# Nanobody swaps against a glycine zipper family protein

Our target is a glycine zipper family protein from Bacteroidota.

Target sequence: MISENIQQMRNTEKAIISTMTLLSSLVTYWYAKAAEKDAAPLVMIGGFVGSLIGEAIAEKVNKINKNN

Starting nanobody, numbered sequentially along the chain: EVQLVESGGGLVQPGGSLRLSCTTSTSLSDVFPTGWYRQAPGKQRELVASINIVGVTIYADSMKGRFTISRDNARNTVFLEMNNLTTEDTAVYYCNALVRVSVYGLEGYWGQGTQVTVSS

This is the structural model for those sequences.
């Protein structure tokens, strides 16, 4: 019961971070493809940026859920 | 240090099937996301499929539902099932993983690549 609620909050944070990481890495991939550049470093840069954004969003969501 | 070990490549006839495996030395719960890319000689590395930690999948349009990506968290392995292969699928296939290594973010890792050759 309690662990299910905690797991749901953790799953929501993981989903936000993972989705932002995926989206940002796809944006940098598409840029690399269009610019005829090596996708390998750009996907890594996009993923790093996306993870930072995702963590910021997840932190706000976590505070909202905790207040409820 | 994270290691990615790719396997499952080889020679196959057109219409055949292969399953590629990418085993990580770390828990897949710390991998955000992982995916498969391929590169034919003289071409750019292109996305094949990617899957995130919650199971959301993305496929390149050219795969036309022929490829399936999946995760096995118990084995720390991501699979790419490739069906109805054609000579156009001939390439080196690379596993890519974005792994959480600190509180501040992710580091990207690429495997060494596994050759897939589709030839009659």
């Amino acid at each position: 019961m309690i662990s299910e609620n905690i797991q749901q909050m953790r799953n929501t944070e993981k989903a936000i971070i993972s989705t932002m990481t995926l989206l940002s890495s796809l944006v940098t991939y598409w840029y690399a493809k269009a610019a005829e550049k090596d996708a390998a470093p750009l996907v890594m840069i996009g993923g790093f940026v996306g993870s930072l954004i995702g963590e910021a969003i997840a932190e706000k969501v976590n505070k909202i859920n905790k207040n409820n | 240090e994270v290691q990615l070990v790719e396997s499952g490549g080889g020679l196959v006839q057109p219409g055949g099937s292969l399953r590629l495996s990418c085993t990580t030395s770390t828990s897949l719960s710390d991998v955000f996301p992982t995916g498969w890319y391929r590169q034919a000689p003289g071409k750019q590395r292109e996305l094949v499929a990617s899957i995130n930690i919650v199971g959301v999948t993305i496929y390149a349009d050219s795969m036309k539902g022929r490829f399936t990506i999946s995760r096995d968290n118990a084995r720390n392995t991501v699979f790419l099932e490739m069906n109805n292969l054609t000579t156009e699928d001939t390439a080196v296939y690379y596993c890519n993983a974005l792994v959480r290594v600190s509180v501040y973010g992710l580091e990207g890792y690429w495997g060494q690549g596994t050759q897939v050759t589709v030839s009659s």

Every structure and binding effect we discuss is predicted by computer, and none has been measured at the bench.

## CDR3 and CDR1

We begin in the nanobody's CDR3 with glycine 105 to serine, and the predicted effect is neutral. Neither version settles into a reliable pose on the target, so we have no contacts to compare. The starting design remains the current lead.

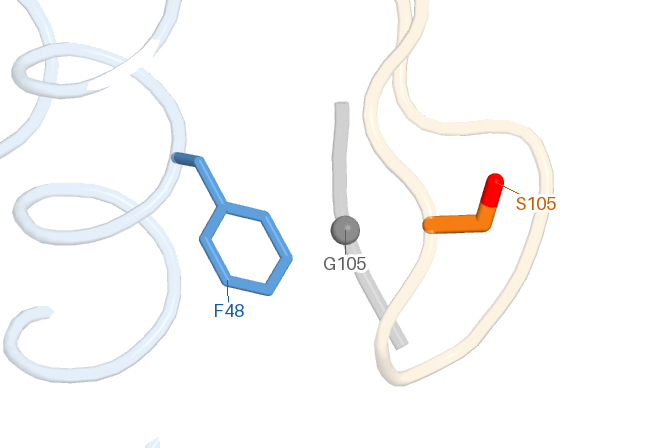
Glycine 105 to serine near target Phe48, with the old binder overlaid on the new pose; old side chains are gray, new ones orange and target residues blue. Dashes in these pictures mark polar contacts in a single prediction; the description keeps to bonds found in a majority of the models.

Also in CDR3, take leucine 98 to valine. The predicted effect is negative. Valine is shorter and branches closer to the backbone, but with both poses uncertain, we cannot trace the loss to a contact.

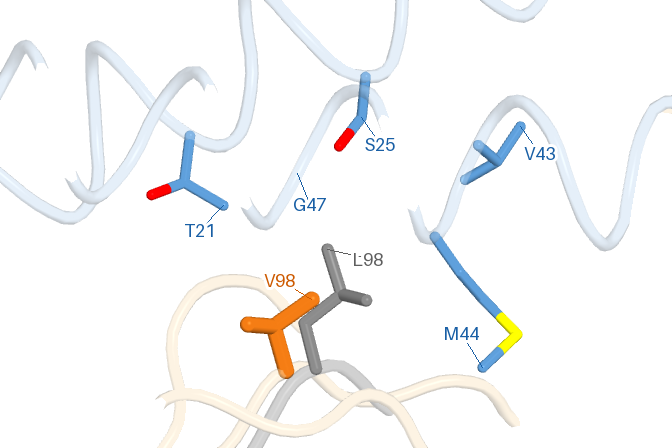
Leucine 98 to valine, with target Thr21, Val43, Met44 and Gly47.

Now we pair phenylalanine 32 to leucine in CDR1 with leucine 106 to alanine in CDR3, and the predicted effect is positive. A defined pose emerges: the binder's Leu32 nestles against target Ile17, Ser18 and Thr21, while the backbone of its Ala106 hydrogen-bonds to target Ser51. Smaller side chains may let the loops approach the helices, though we cannot credit either swap alone. This mutant becomes the current lead.

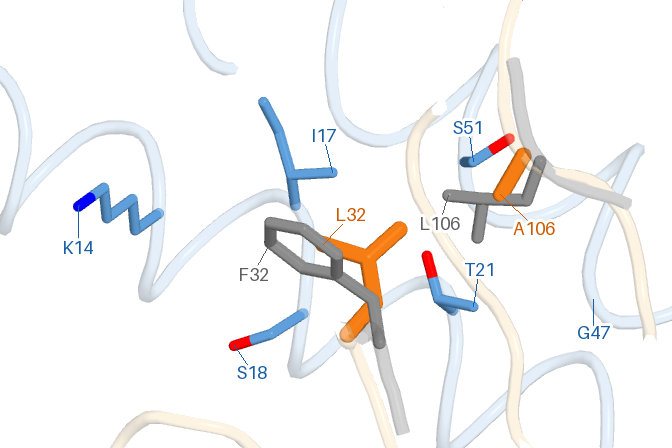
Phenylalanine 32 to leucine and leucine 106 to alanine, with target Ile17, Ser18, Thr21 and Ser51.

For leucine 32 to histidine together with glycine 105 to phenylalanine, the predicted effect is negative. In the current lead, Leu32 covers the patch around target Ile17, and Gly105 grazes target Ser51, Leu52 and Glu55. The mutant's placement is uncertain, and either new ring could be a poor fit.

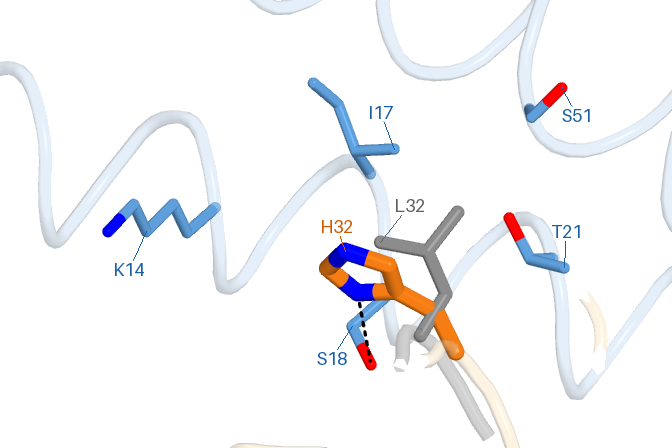
Leucine 32 to histidine, with target Ile17, Ser18 and Thr21.

## The edges near target Leu22, Phe48 and Glu55

Over in CDR2, valine 56 to arginine has a strongly negative predicted effect. The valine brushes target Leu22, and with arginine there is no dependable pose. A long, charged side chain probably suits that greasy neighbor badly.

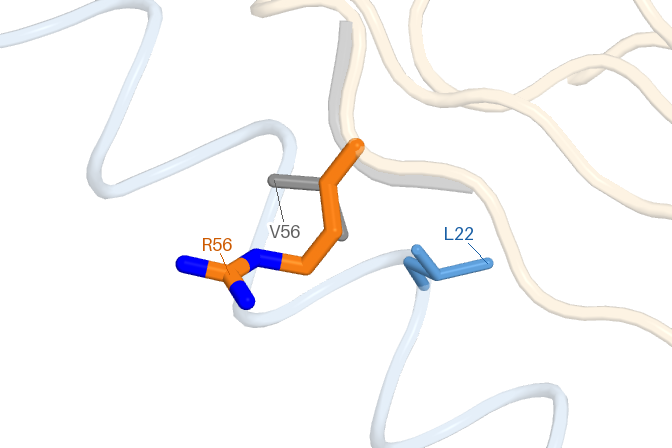
Valine 56 to arginine, overlaid on the earlier pose beside target Leu22.

Back in CDR3, what about tyrosine 104 to phenylalanine? The predicted effect is neutral. Both rings make glancing contact with target Phe48 and Leu52, so the hydroxyl seems dispensable. The current lead keeps its tyrosine.

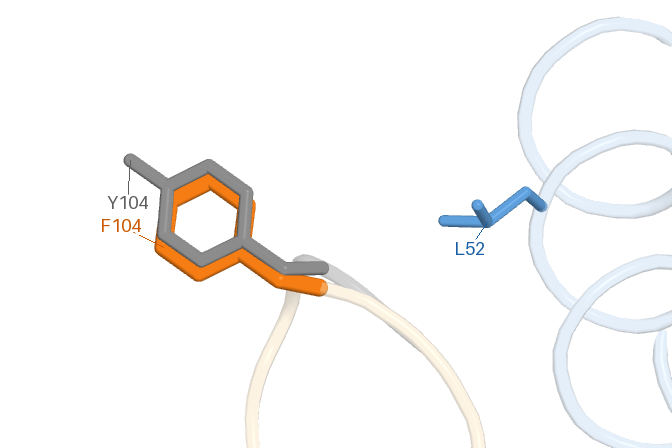
Tyrosine 104 to phenylalanine, with target Leu52.

With arginine 100 to asparagine, the predicted effect is negligible. This CDR3 arginine only skims target Ile17 and Glu55, and asparagine retains a light touch on Glu55. The charge appears to contribute little at this stage, and arginine stays.

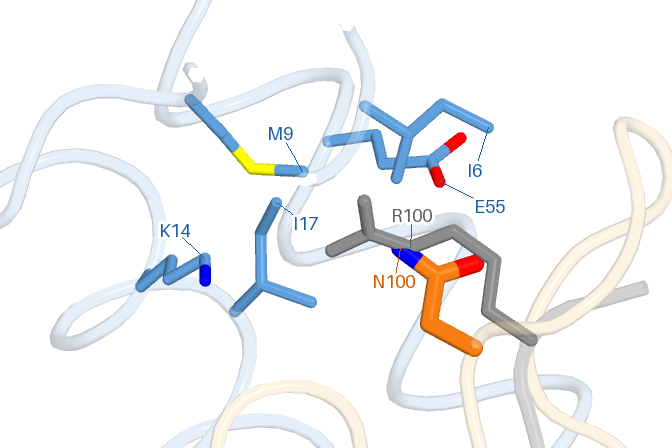
Arginine 100 to asparagine, with target Lys14, Ile17 and Glu55.

Further along CDR3 comes glycine 108 to aspartate, where the predicted effect is strongly negative. The glycine just reaches target Met44, and the mutant cannot be placed reliably. Perhaps there is no room for a side chain, or the loop needs a backbone shape that glycine adopts easily.

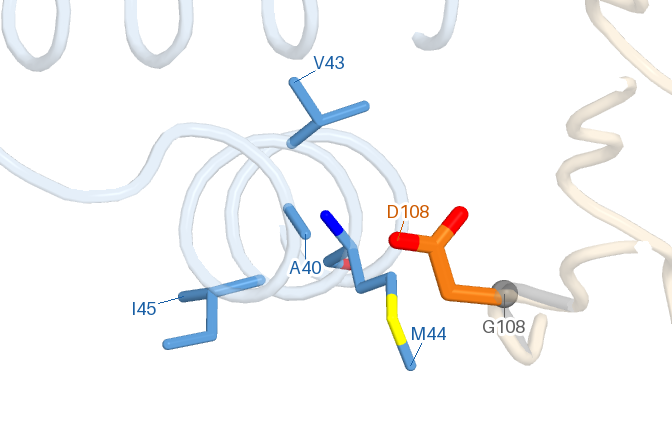
Glycine 108 to aspartate, overlaid on the earlier pose near target Val43 and Met44.

## The helical faces around target Leu22 and Glu55

Combine proline 33 to tryptophan in CDR1 with asparagine 52 to tyrosine in CDR2, and we get a large negative predicted effect. The proline rests on target Thr21 and Leu22. The asparagine sits against target Ser18 and Leu22 and hydrogen-bonds to Thr19. No clear pose survives the swaps, plausibly because aromatic rings crowd this surface, but we cannot separate their roles.

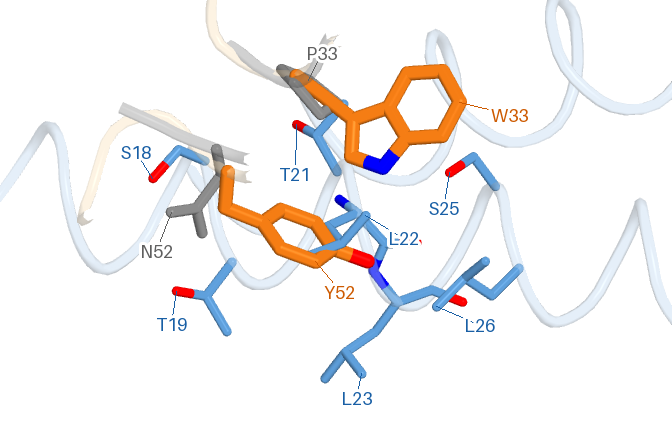
Proline 33 to tryptophan and asparagine 52 to tyrosine, overlaid on the earlier pose near target Ser18, Thr19 and Leu22.

In CDR3, we try valine 103 to lysine. Its predicted effect is positive. Where valine hardly reaches target Glu55, lysine lies against it. The extra length and opposite charge probably help, although the model shows packing and no salt bridge from this lysine. We carry Lys103 into the current lead.

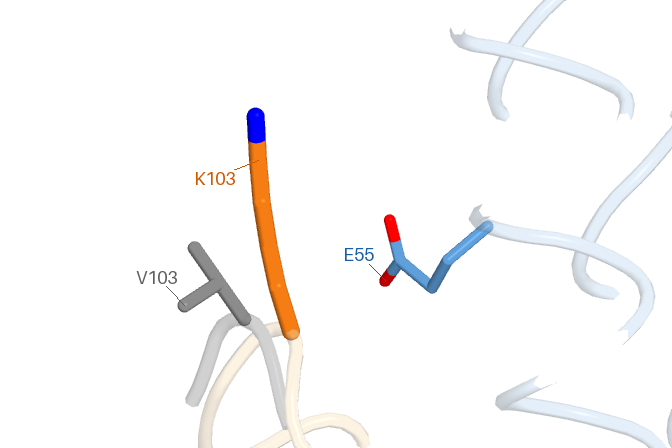
Valine 103 to lysine, with target Glu55.

Returning to CDR1 for proline 33 to alanine, we find a positive predicted effect. Alanine keeps proline's contact with target Leu22 and gives up Thr21. Meanwhile, the binder's Val56 now presses on Leu22, and its Gln44 loses a hydrogen bond to the backbone of target Glu36. A smaller, less constrained residue may let the loops settle more closely around Leu22. Ala33 joins the current lead.

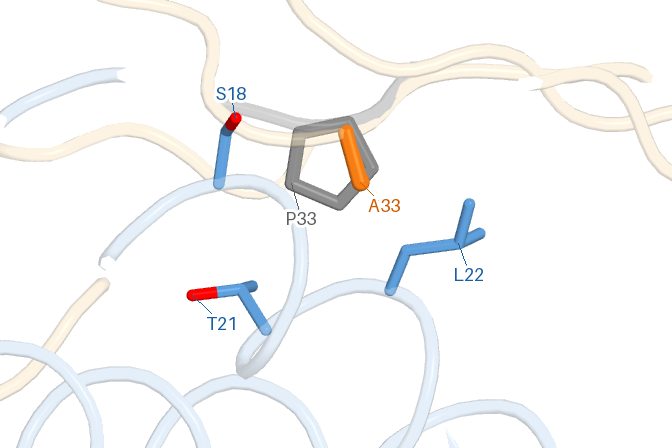
Proline 33 to alanine, with target Ser18, Thr21 and Leu22.

## CDR3 beside target Phe48

Glutamate 107 to leucine comes out neutral in predicted effect. The glutamate has no lasting contact with the target, and leucine merely brushes target Phe48, apparently too lightly to matter. We stay with glutamate.

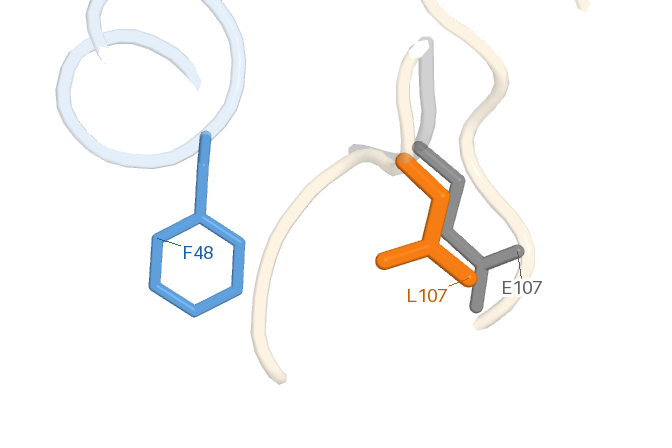
Glutamate 107 to leucine, with target Phe48.

When we swap tyrosine 104 to tryptophan, the predicted effect is sharply negative. Tyrosine's light contacts with target Phe48 and Leu52 disappear, and tryptophan finds no consistent partner. Since phenylalanine is tolerated, the larger ring may be the trouble, though such faint contacts hardly explain so large a loss.

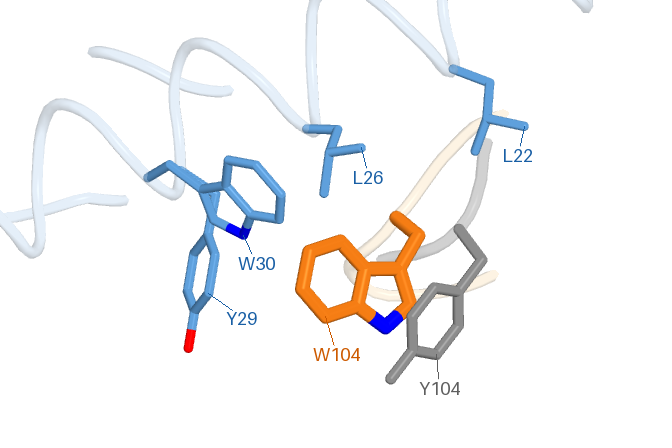
Tyrosine 104 to tryptophan, with the old binder overlaid on the new pose near target Leu22, Leu26, Tyr29 and Trp30.

## CDR2 and its neighbors

Consider leucine 32 to glutamine along with asparagine 52 to glutamine. The predicted effect is strongly negative, and the pose becomes uncertain. The first swap puts a polar group where leucine meets target Ile17, Ser18 and Thr21. The second lengthens the side chain that hydrogen-bonds to target Thr19. Either could spoil the fit.

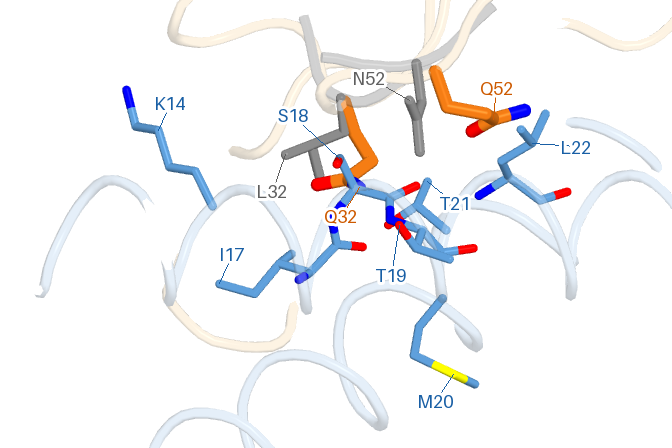
Leucine 32 to glutamine and asparagine 52 to glutamine, overlaid on the earlier pose near target Ile17, Ser18, Thr19 and Thr21.

For valine 56 to isoleucine, the predicted effect is essentially nil. Both residues lean on target Leu22. The mutant adds hydrogen bonds from the backbones of its Leu32 and Ile53 to target Ser18, and restores the one from its Gln44 to the backbone of target Glu36. Extra bonds do not guarantee a predicted gain, and the current lead keeps valine.

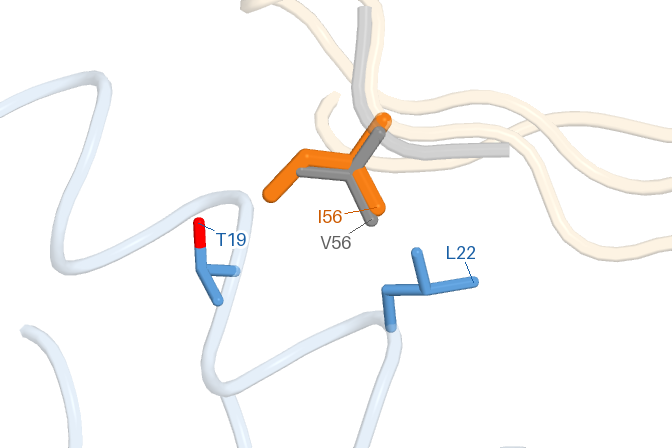
Valine 56 to isoleucine, with target Thr19 and Leu22.

We visit CDR3 with glycine 108 to methionine, and the predicted effect is heavily negative. Glycine's slight contact with target Met44 gives way to an unreliable pose. Methionine is uncharged and flexible yet fares poorly, as aspartate does, which suggests a limit on space or backbone shape.

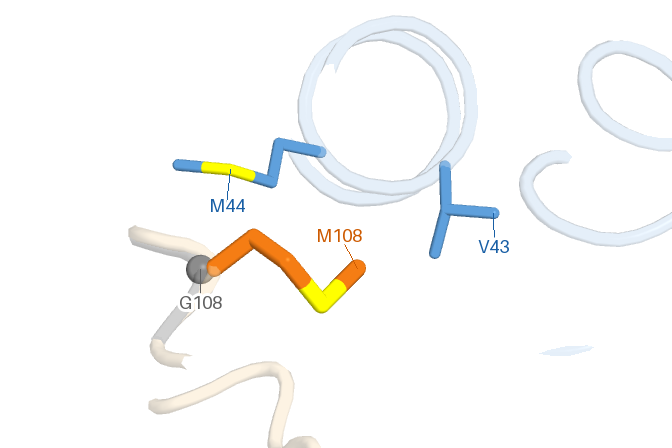
Glycine 108 to methionine, overlaid on the earlier pose near target Val43 and Met44.

A large negative predicted effect follows asparagine 52 to histidine combined with isoleucine 53 to aspartate. In the current lead, the asparagine bonds to target Thr19 and the isoleucine lies against target Lys14 and Ser18. The mutant has no trustworthy pose. You might expect aspartate to suit a nearby lysine, but any attraction may be outweighed by lost packing or by histidine's bulk.

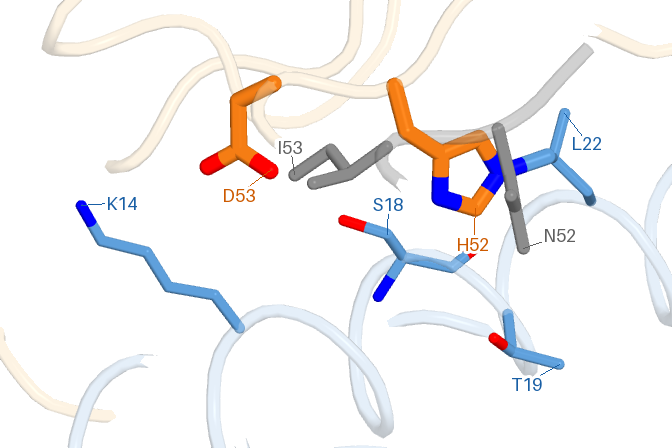
Asparagine 52 to histidine and isoleucine 53 to aspartate, with target Lys14, Ser18, Thr19 and Leu22.

## CDR3 from target Glu55 to Met44

At serine 102 to aspartate, the predicted effect is strongly negative. Serine sits at the fringe of target Glu55, and with aspartate the binder's position is unresolved. Repulsion between the acids is a reasonable guess, consistent with the predicted benefit of lysine next door.

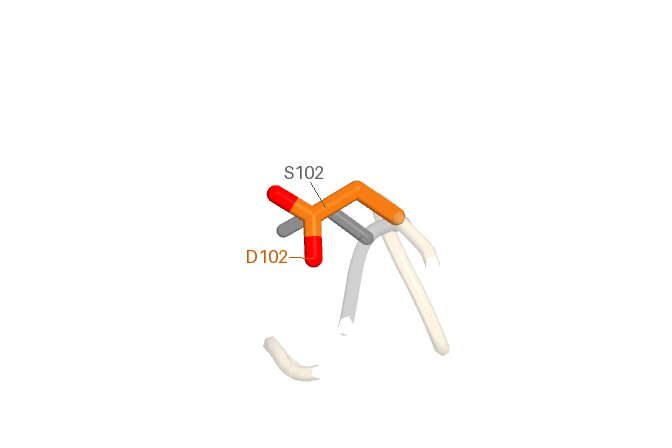
Serine 102 to aspartate, overlaid on the earlier pose, with no target residue near enough to draw.

Put leucine 98 to glycine together with glycine 108 to phenylalanine, and the predicted effect is severely negative, with no dependable pose. One swap removes the side chain that meets target Thr21 and Gly47, and the other adds bulk beside target Met44. Both positions suffer under single swaps too, so either could be responsible.

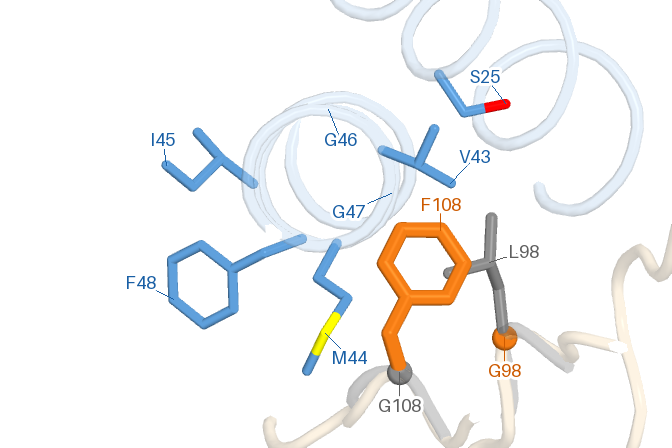
Leucine 98 to glycine and glycine 108 to phenylalanine, overlaid on the earlier pose near target Val43, Met44 and Gly47.

## The whole interface

Our best design carries Leu32, Ala33, Lys103 and Ala106. It is predicted to be far better than the start, and its modelled interface is well defined.

Final sequence: EVQLVESGGGLVQPGGSLRLSCTTSTSLSDVLATGWYRQAPGKQRELVASINIVGVTIYADSMKGRFTISRDNARNTVFLEMNNLTTEDTAVYYCNALVRVSKYGAEGYWGQGTQVTVSS

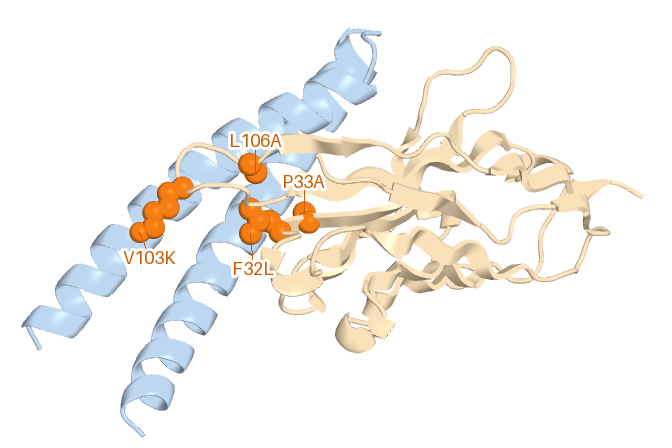
The final complex, with the target pale blue, the binder pale orange and side chains that differ from the start as orange spheres.

So what does this target want? Along its helix from Lys14 to Leu26, the predictions favor modestly sized nonpolar side chains on the binder: Leu32, Ala33, Ile53, Val54, valine or isoleucine at 56, and Ile58. Among them, the binder's Asn52 supplies a hydrogen bond to target Thr19, although it is never swapped alone.

In CDR3, they favor Leu98 against target Thr21 and Gly47, Ala106 with its backbone bonded to target Ser51, tyrosine or phenylalanine at 104, and glycine at 108. Positive charge appears to suit target Glu55. The binder's Lys103 lies against it, and in the final model its Arg100 forms salt bridges with target Glu13 and Glu55, despite seeming dispensable earlier.

The framework contributes too, though no swap tests it. The binder's Tyr37 and Leu47 meet target Tyr29, its Gln44 and Arg45 hydrogen-bond to target Lys37 and Lys33 respectively, and its Trp110 covers target Ala40, Val43 and Met44.

On the binder, the predictions argue against arginine at 56, aspartate at 102, tryptophan at 104, shortening Leu98, or adding a side chain at 108. The paired swaps also caution, less conclusively, against polar residues at 32 and 53 and extra bulk at 33 and 52.